The binder covered a largely helical surface of an MgtE-like protein from Thiocapsa, where aliphatic and tyrosine side chains lie among charged residues and a loop proline. Structures and effects on binding were computed, not measured, with each outcome reflecting a model's assessment of the predicted interface.

Target sequence: MELMNNTLNPSQQFTAPVASESRSDESAEQVAVTVRRACGRGEYDAARLRFLRLREPSQVQLLGDIPRSEAVRLAGGLPSYTVARLCERVPKTLRRAIVQALPEGKRHGVSVILDYRRRI

Starting binder: QPMSEEEAEEILKANKYLLKKAKKNPKVLKVLFEELKDYAAENPIFMELYKEAEKAYIEAVKAQQ

Folding the sequences together gives this model.
Amino acid sequence: MELMNNTLNPSQQFTAPVASESRSDESAEQVAVTVRRACGRGEYDAARLRFLRLREPSQVQLLGDIPRSEAVRLAGGLPSYTVARLCERVPKTLRRAIVQALPEGKRHGVSVILDYRRRI
Amino acid sequence: QPMSEEEAEEILKANKYLLKKAKKNPKVLKVLFEELKDYAAENPIFMELYKEAEKAYIEAVKAQQ
């Protein structure tokens, strides 16, 4: 169930590594473009890693901007607390689709977190 | 692809917050420590928080008996 280690990368060609640079200098818009592109290519593990760098309002906006099926697949592999927070802020029909697509154990865990957050 | 340091820190931050807020809720704590166990199996940066969450779960269960 490791979300980040399931990226398939079957070939590693011999390449000289580029000298390391400043990392994390992408803007939120650039990250969002990368996420949308990865979703369109079916690369959801890579998409989730970049998606997690977005602040929550940008995460909510992105889920609303992409096709419903892609949003559901993207959300299904996110950490349970992240899924719960997003479900509180996305439209009701998208929330239902995300929750119903989760594996049963994760759906239960997300529901537990949502119930907790509603009582506080 | 391995999780970047920045991505790991975001997950750590959110789970630390949840742990603090849900100290007396064993249902939430169980969800939290079980997921952290999976993360810690792949990245040791999560090991300390996993152990803290497990301890909190055990204590919360005892408190409700």

The binder's first helix ran past target L49, R53, P79, Y81 and Y116. Its second helix met target P79, S80, G109, V112, I113 and Y116. Each candidate mutated the current lead, initially this starting binder.

## Candidate 1

A22Y changed a loop alanine resting on target Y116, and V31A shortened a second-helix valine contacting target G109, V112 and I113. The pair was predicted to diminish binding and was dropped. No reliable placement emerged, although lost hydrophobic packing or crowding by tyrosine could have contributed.

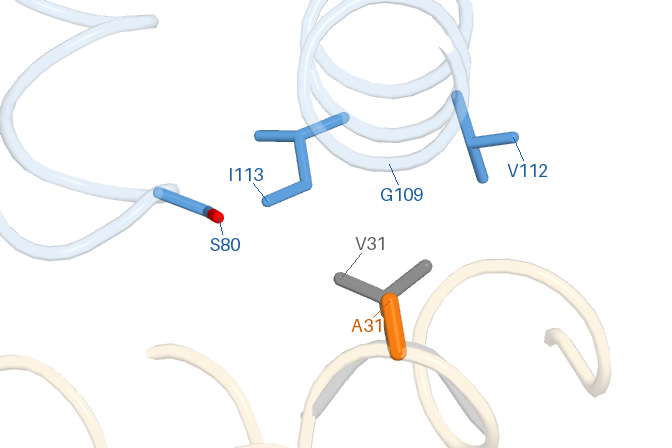
V31A overlaid on the earlier pose near target G109, V112 and I113, with the old side chain gray, the new one orange and target residues blue. Dashes in these pictures mark polar contacts in a single prediction; the description keeps to bonds found in a majority of the models.

## Candidate 2

Q1N altered the N-terminal residue, which grazed target L49. E35K reversed the charge of a second-helix glutamate that lay against target P79 and hydrogen-bonded to the backbone and side chain of target S80. The candidate was predicted to bind far more weakly and was discarded. Its pose was uncertain, possibly because lysine cannot accept those hydrogen bonds.

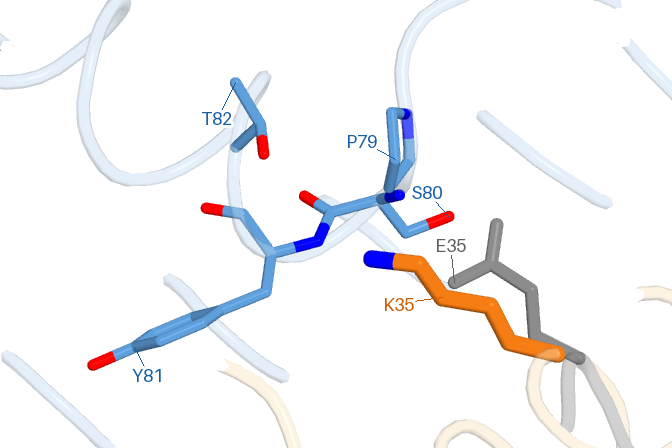
E35K overlaid on the earlier pose near target P79, S80 and Y81.

## Candidate 3

Q1H and N25M replaced loop residues in marginal contact with target L49 and Y116, respectively. Together they were predicted to be very harmful, and neither was kept. The binder could not be placed confidently, and such light original contacts did not explain the loss.

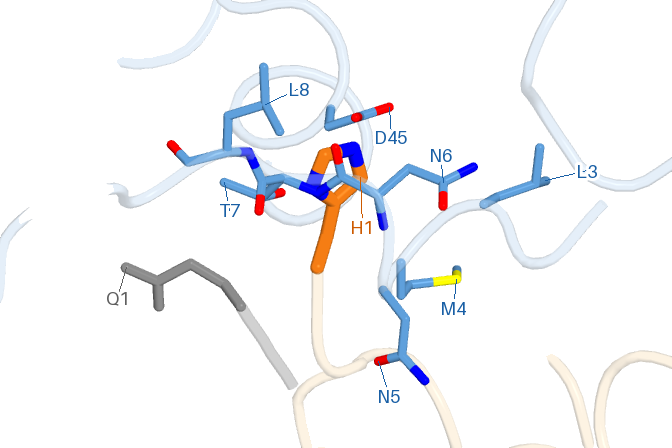
Q1H overlaid on the earlier pose near target L3 through L8 and D45.

## Candidate 4

In the first helix, E7L replaced a glutamate lying against target L49, and N15Q lengthened an asparagine with no stable partner. The pair was predicted to boost binding greatly, and this candidate became the current lead.

Binder L7 packed against target D45, R48 and L49, while binder Q15 reached target P79. As the pose shifted, the salt bridge to target R53 passed from binder E6 to E10, and binder A22 left target Y116. Leucine plausibly suited the nonpolar portions of its neighbours, and glutamine offered extra reach, but neither effect was isolated.

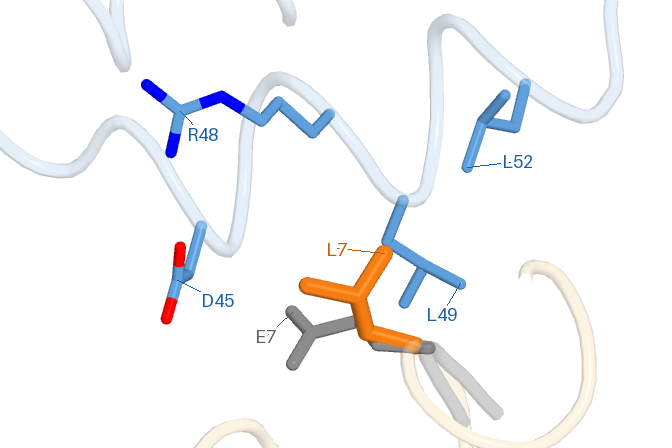
E7L in the new pose with target D45, R48, L49 and L52.

## Candidate 5

E6Y replaced a first-helix glutamate now resting on target L49, and E35Q neutralized the side chain bonded to target S80. Much weaker binding was predicted, so the current lead stood. Binder Q35 kept the hydrogen bonds, but the pose moved, Y6 found no lasting contact, and L7 lost target L49. Poorer packing or weaker bonding by a neutral amide may have been responsible.

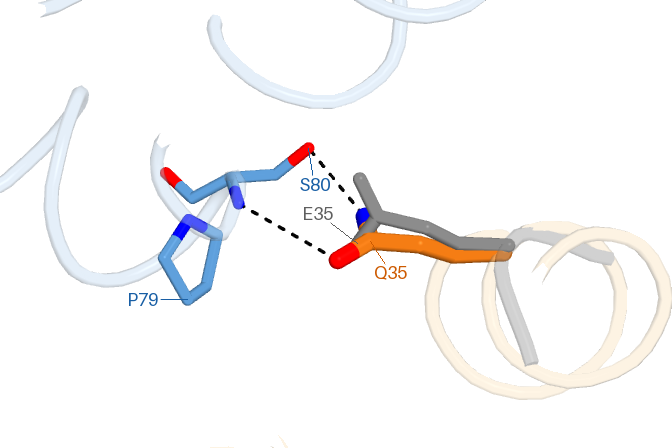
E35Q in the new pose with target P79 and S80.

## Candidate 6

E10D shortened a first-helix glutamate that touched target L52 and formed the salt bridge with target R53. E35N put a shorter, neutral residue opposite target S80. The mutations were predicted to diminish binding sharply and were dropped. With no dependable pose, reduced reach and lost charge remained only possible causes.

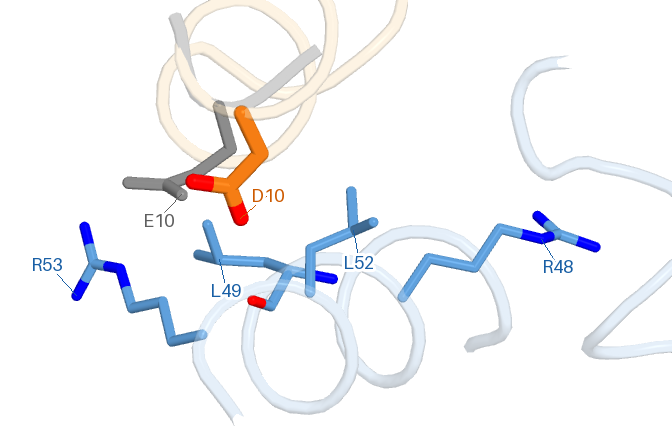
E10D overlaid on the earlier pose near target L49, L52 and R53.

## Candidate 7

V28K and V31A replaced second-helix valines, the former contacting target Y116 and the latter target G109, V112 and I113. This candidate was predicted to bind much more weakly and was set aside. The binder adopted a different pose, with K28 on target H108 and A31 on target G105, suggesting that one or both valines had anchored it to the hydrophobic patch.

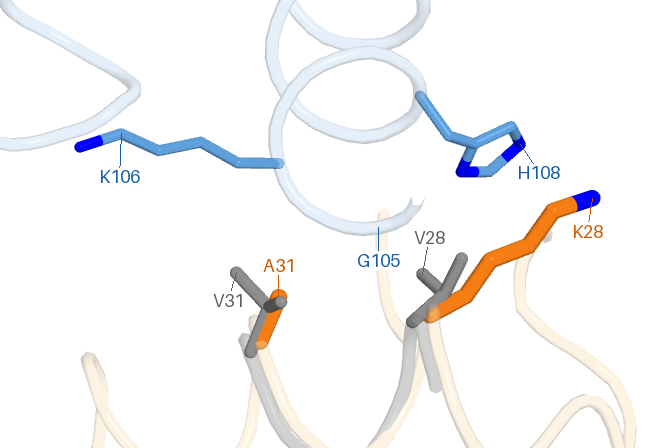
V28K and V31A in the new pose with target G105, K106 and H108.

## Candidate 8

E6Y and E10K removed two first-helix acids, one against target L49 and the other against target L52 and R53. The combination was predicted to be very harmful and was rejected. Binder Y6 still met target L49, but binder K10 only brushed target L49 and R53. Exchanging a salt bridge for like charges was a plausible cause, though E6Y may have contributed.

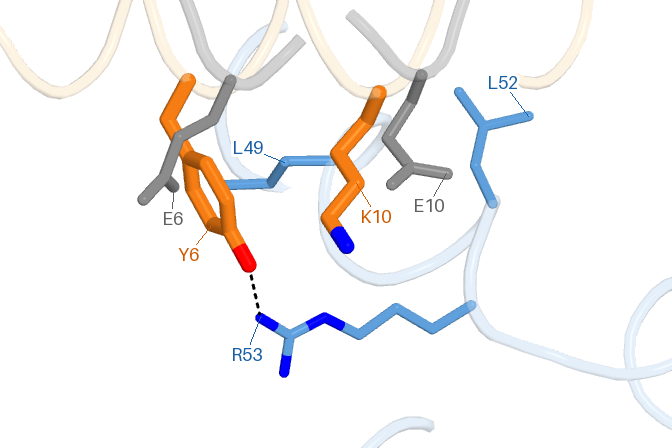
E6Y and E10K with target L49, L52 and R53.

## Candidate 9

I11G removed a first-helix side chain seated on target P79, and K27V replaced a second-helix lysine that skimmed target V112. Predicted binding fell steeply, leaving the current lead in place. The binder sat differently, with G11 just touching target Y81 and V27 grazing target G105. Glycine probably cost packing and may have destabilized the helix.

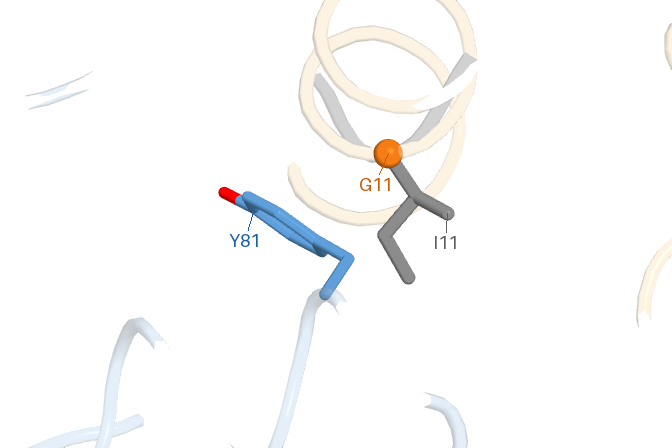
I11G in the new pose with target Y81.

## Candidate 10

M3H changed a loop methionine lightly touching target D45, and L7F enlarged the leucine set against target D45, R48 and L49. The pair was predicted to diminish binding greatly and was not retained. Binder H3 grazed target A46, while binder F7 kept target R48 and L49 but lost D45. The rigid ring may have fitted less well than leucine.

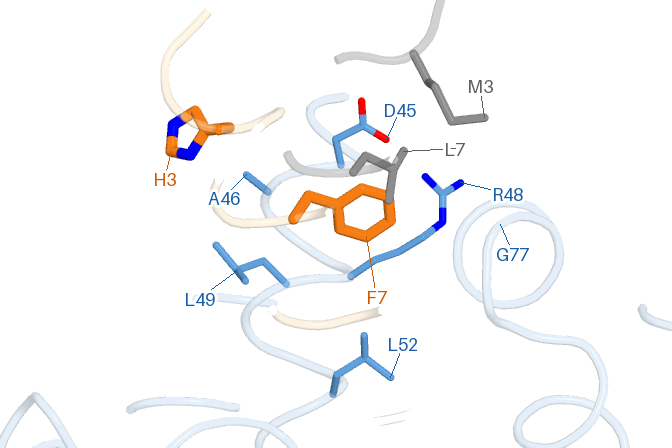
M3H and L7F with target D45, A46, R48 and L49.

## Candidate 11

E10S and E35N replaced the glutamates paired with target R53 and S80, respectively. The candidate was predicted to bind far more weakly and was discarded. No trustworthy pose was obtained, but the shorter, neutral side chains may have weakened both polar contacts.

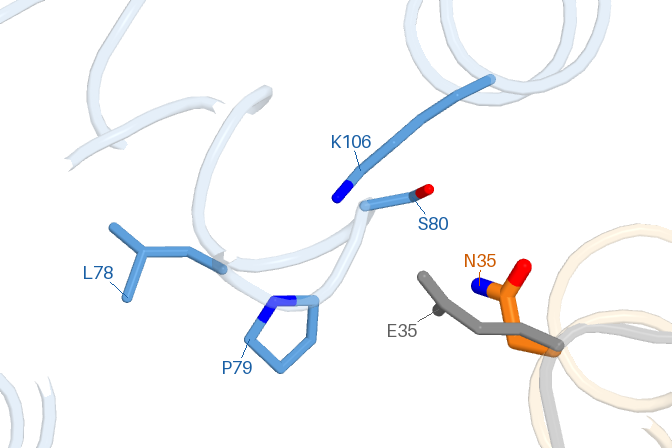
E35N overlaid on the earlier pose near target L78, P79 and S80.

## Candidate 12

N25L made a loop residue on target Y116 hydrophobic, and E35D shortened the acid contacting target P79 and S80. This candidate was predicted to bind more tightly and became the current lead.

Binder L25 stayed on target Y116, and binder D35 kept its hydrogen bonds to target S80 while leaving P79. The pose shifted, and binder K21 lost its backbone hydrogen bond to target Y116. Leucine may have suited the aromatic ring, and aspartate may have held the serine with less flexibility, but their contributions were not separated.

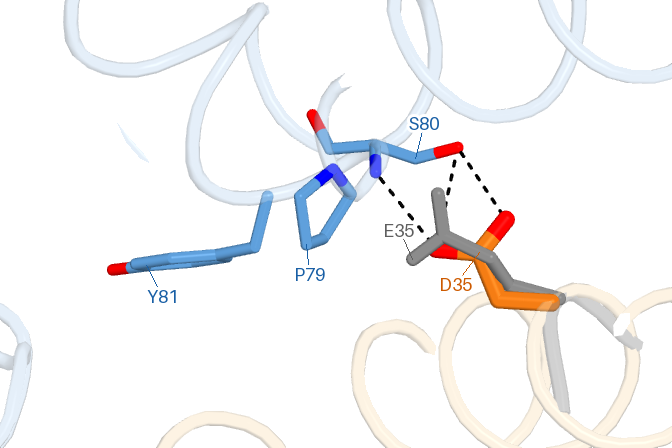
E35D in the new pose with target P79, S80 and Y81.

## Candidate 13

K21E reversed the charge of a first-helix residue now lacking a stable contact, and D35E restored glutamate opposite target S80. The pair was predicted to be harmful and was dropped. In a shifted pose, binder E35 kept the hydrogen bonds and regained target P79, while binder E21 remained unengaged. This was consistent with a preference for aspartate, although the charge reversal could also have mattered.

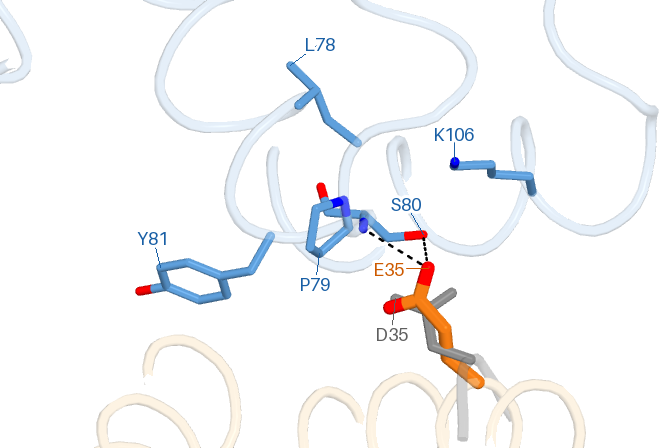
D35E with target P79, S80, Y81 and K106.

## Candidate 14

A22R and K23D altered adjacent loop residues, neither in sustained contact with the target. They were predicted to diminish binding severely and were not kept. The binder's placement was unresolved, and the contacts offered no explanation.

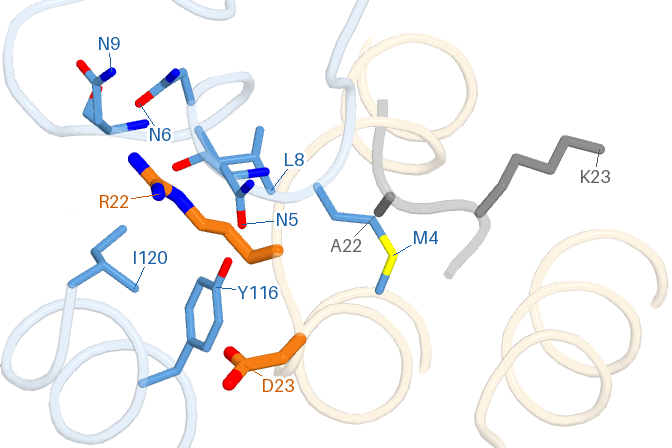
A22R and K23D overlaid on the earlier pose near target L8, N9, Y116 and I120.

## Candidate 15

In the second helix, D35Y replaced the acid bonded to target S80, and Y39L replaced a tyrosine skimming target G77, L78 and P79. The candidate was predicted to bind much more weakly and was rejected. It had no reliable pose, perhaps because a bulky ring could not reproduce the carboxylate's hydrogen bonds.

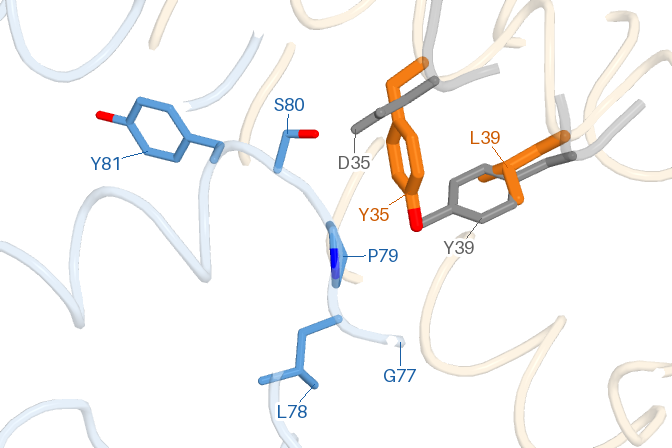
D35Y and Y39L with target G77 through Y81.

## Candidate 16

L18F enlarged a first-helix leucine lying on target Y81, and K24I changed a loop lysine without a steady partner. The pair was predicted to diminish binding, so the current lead was retained. With a shift in pose, binder F18 contacted target Y81, T82 and R85, and binder E10 gained packing against target R53. These added contacts did not explain the decline.

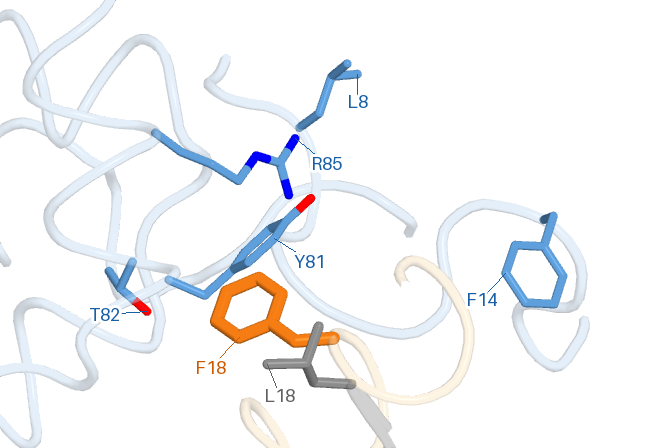
L18F with target F14, Y81, T82 and R85.

## The resulting design and the target's preferences

Candidate 12 was the best overall. It carried E7L, N15Q, N25L and E35D, had a confidently modelled interface, and was predicted to bind far more tightly than the starting binder.

Final binder: QPMSEELAEEILKAQKYLLKKAKKLPKVLKVLFEDLKDYAAENPIFMELYKEAEKAYIEAVKAQQ

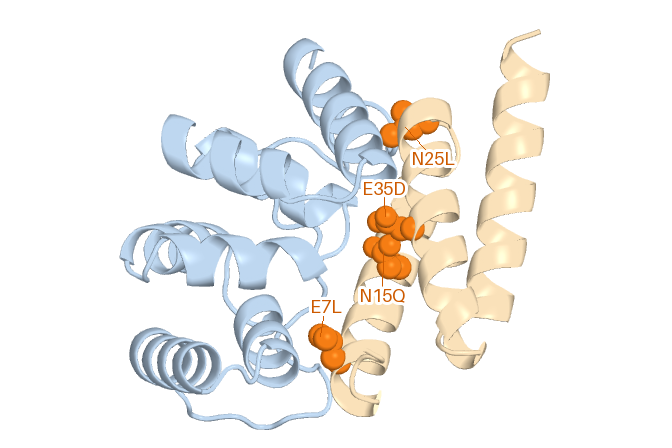
The final complex, with the target pale blue, the binder pale orange and side chains differing from the start as orange spheres.

The predictions favored a mostly aliphatic binding face. Binder L7 lay against target D45, R48 and L49, binder I11 and the polar Q15 against target P79, and binder L18 against target Y81. Binder L25, V28 and V31 covered the target patch around V112, I113 and Y116.

They also favored a carboxylate at binder position 35 to hydrogen-bond with target S80, with aspartate in the best design. Glutamates were preferred at binder positions 6 and 10, although in the final model these packed around target L49 and L52 without a salt bridge to target R53.

The predictions argued against non-acidic residues at binder position 35, smaller side chains at 11 or 31, lysine at 10 or 28, and aromatic rings at 6, 7 or 18. Changing the charges at loop positions 22 and 23 was also disfavored, despite their lack of stable contacts. Because mutations always came in pairs, each preference at a single position remained an inference.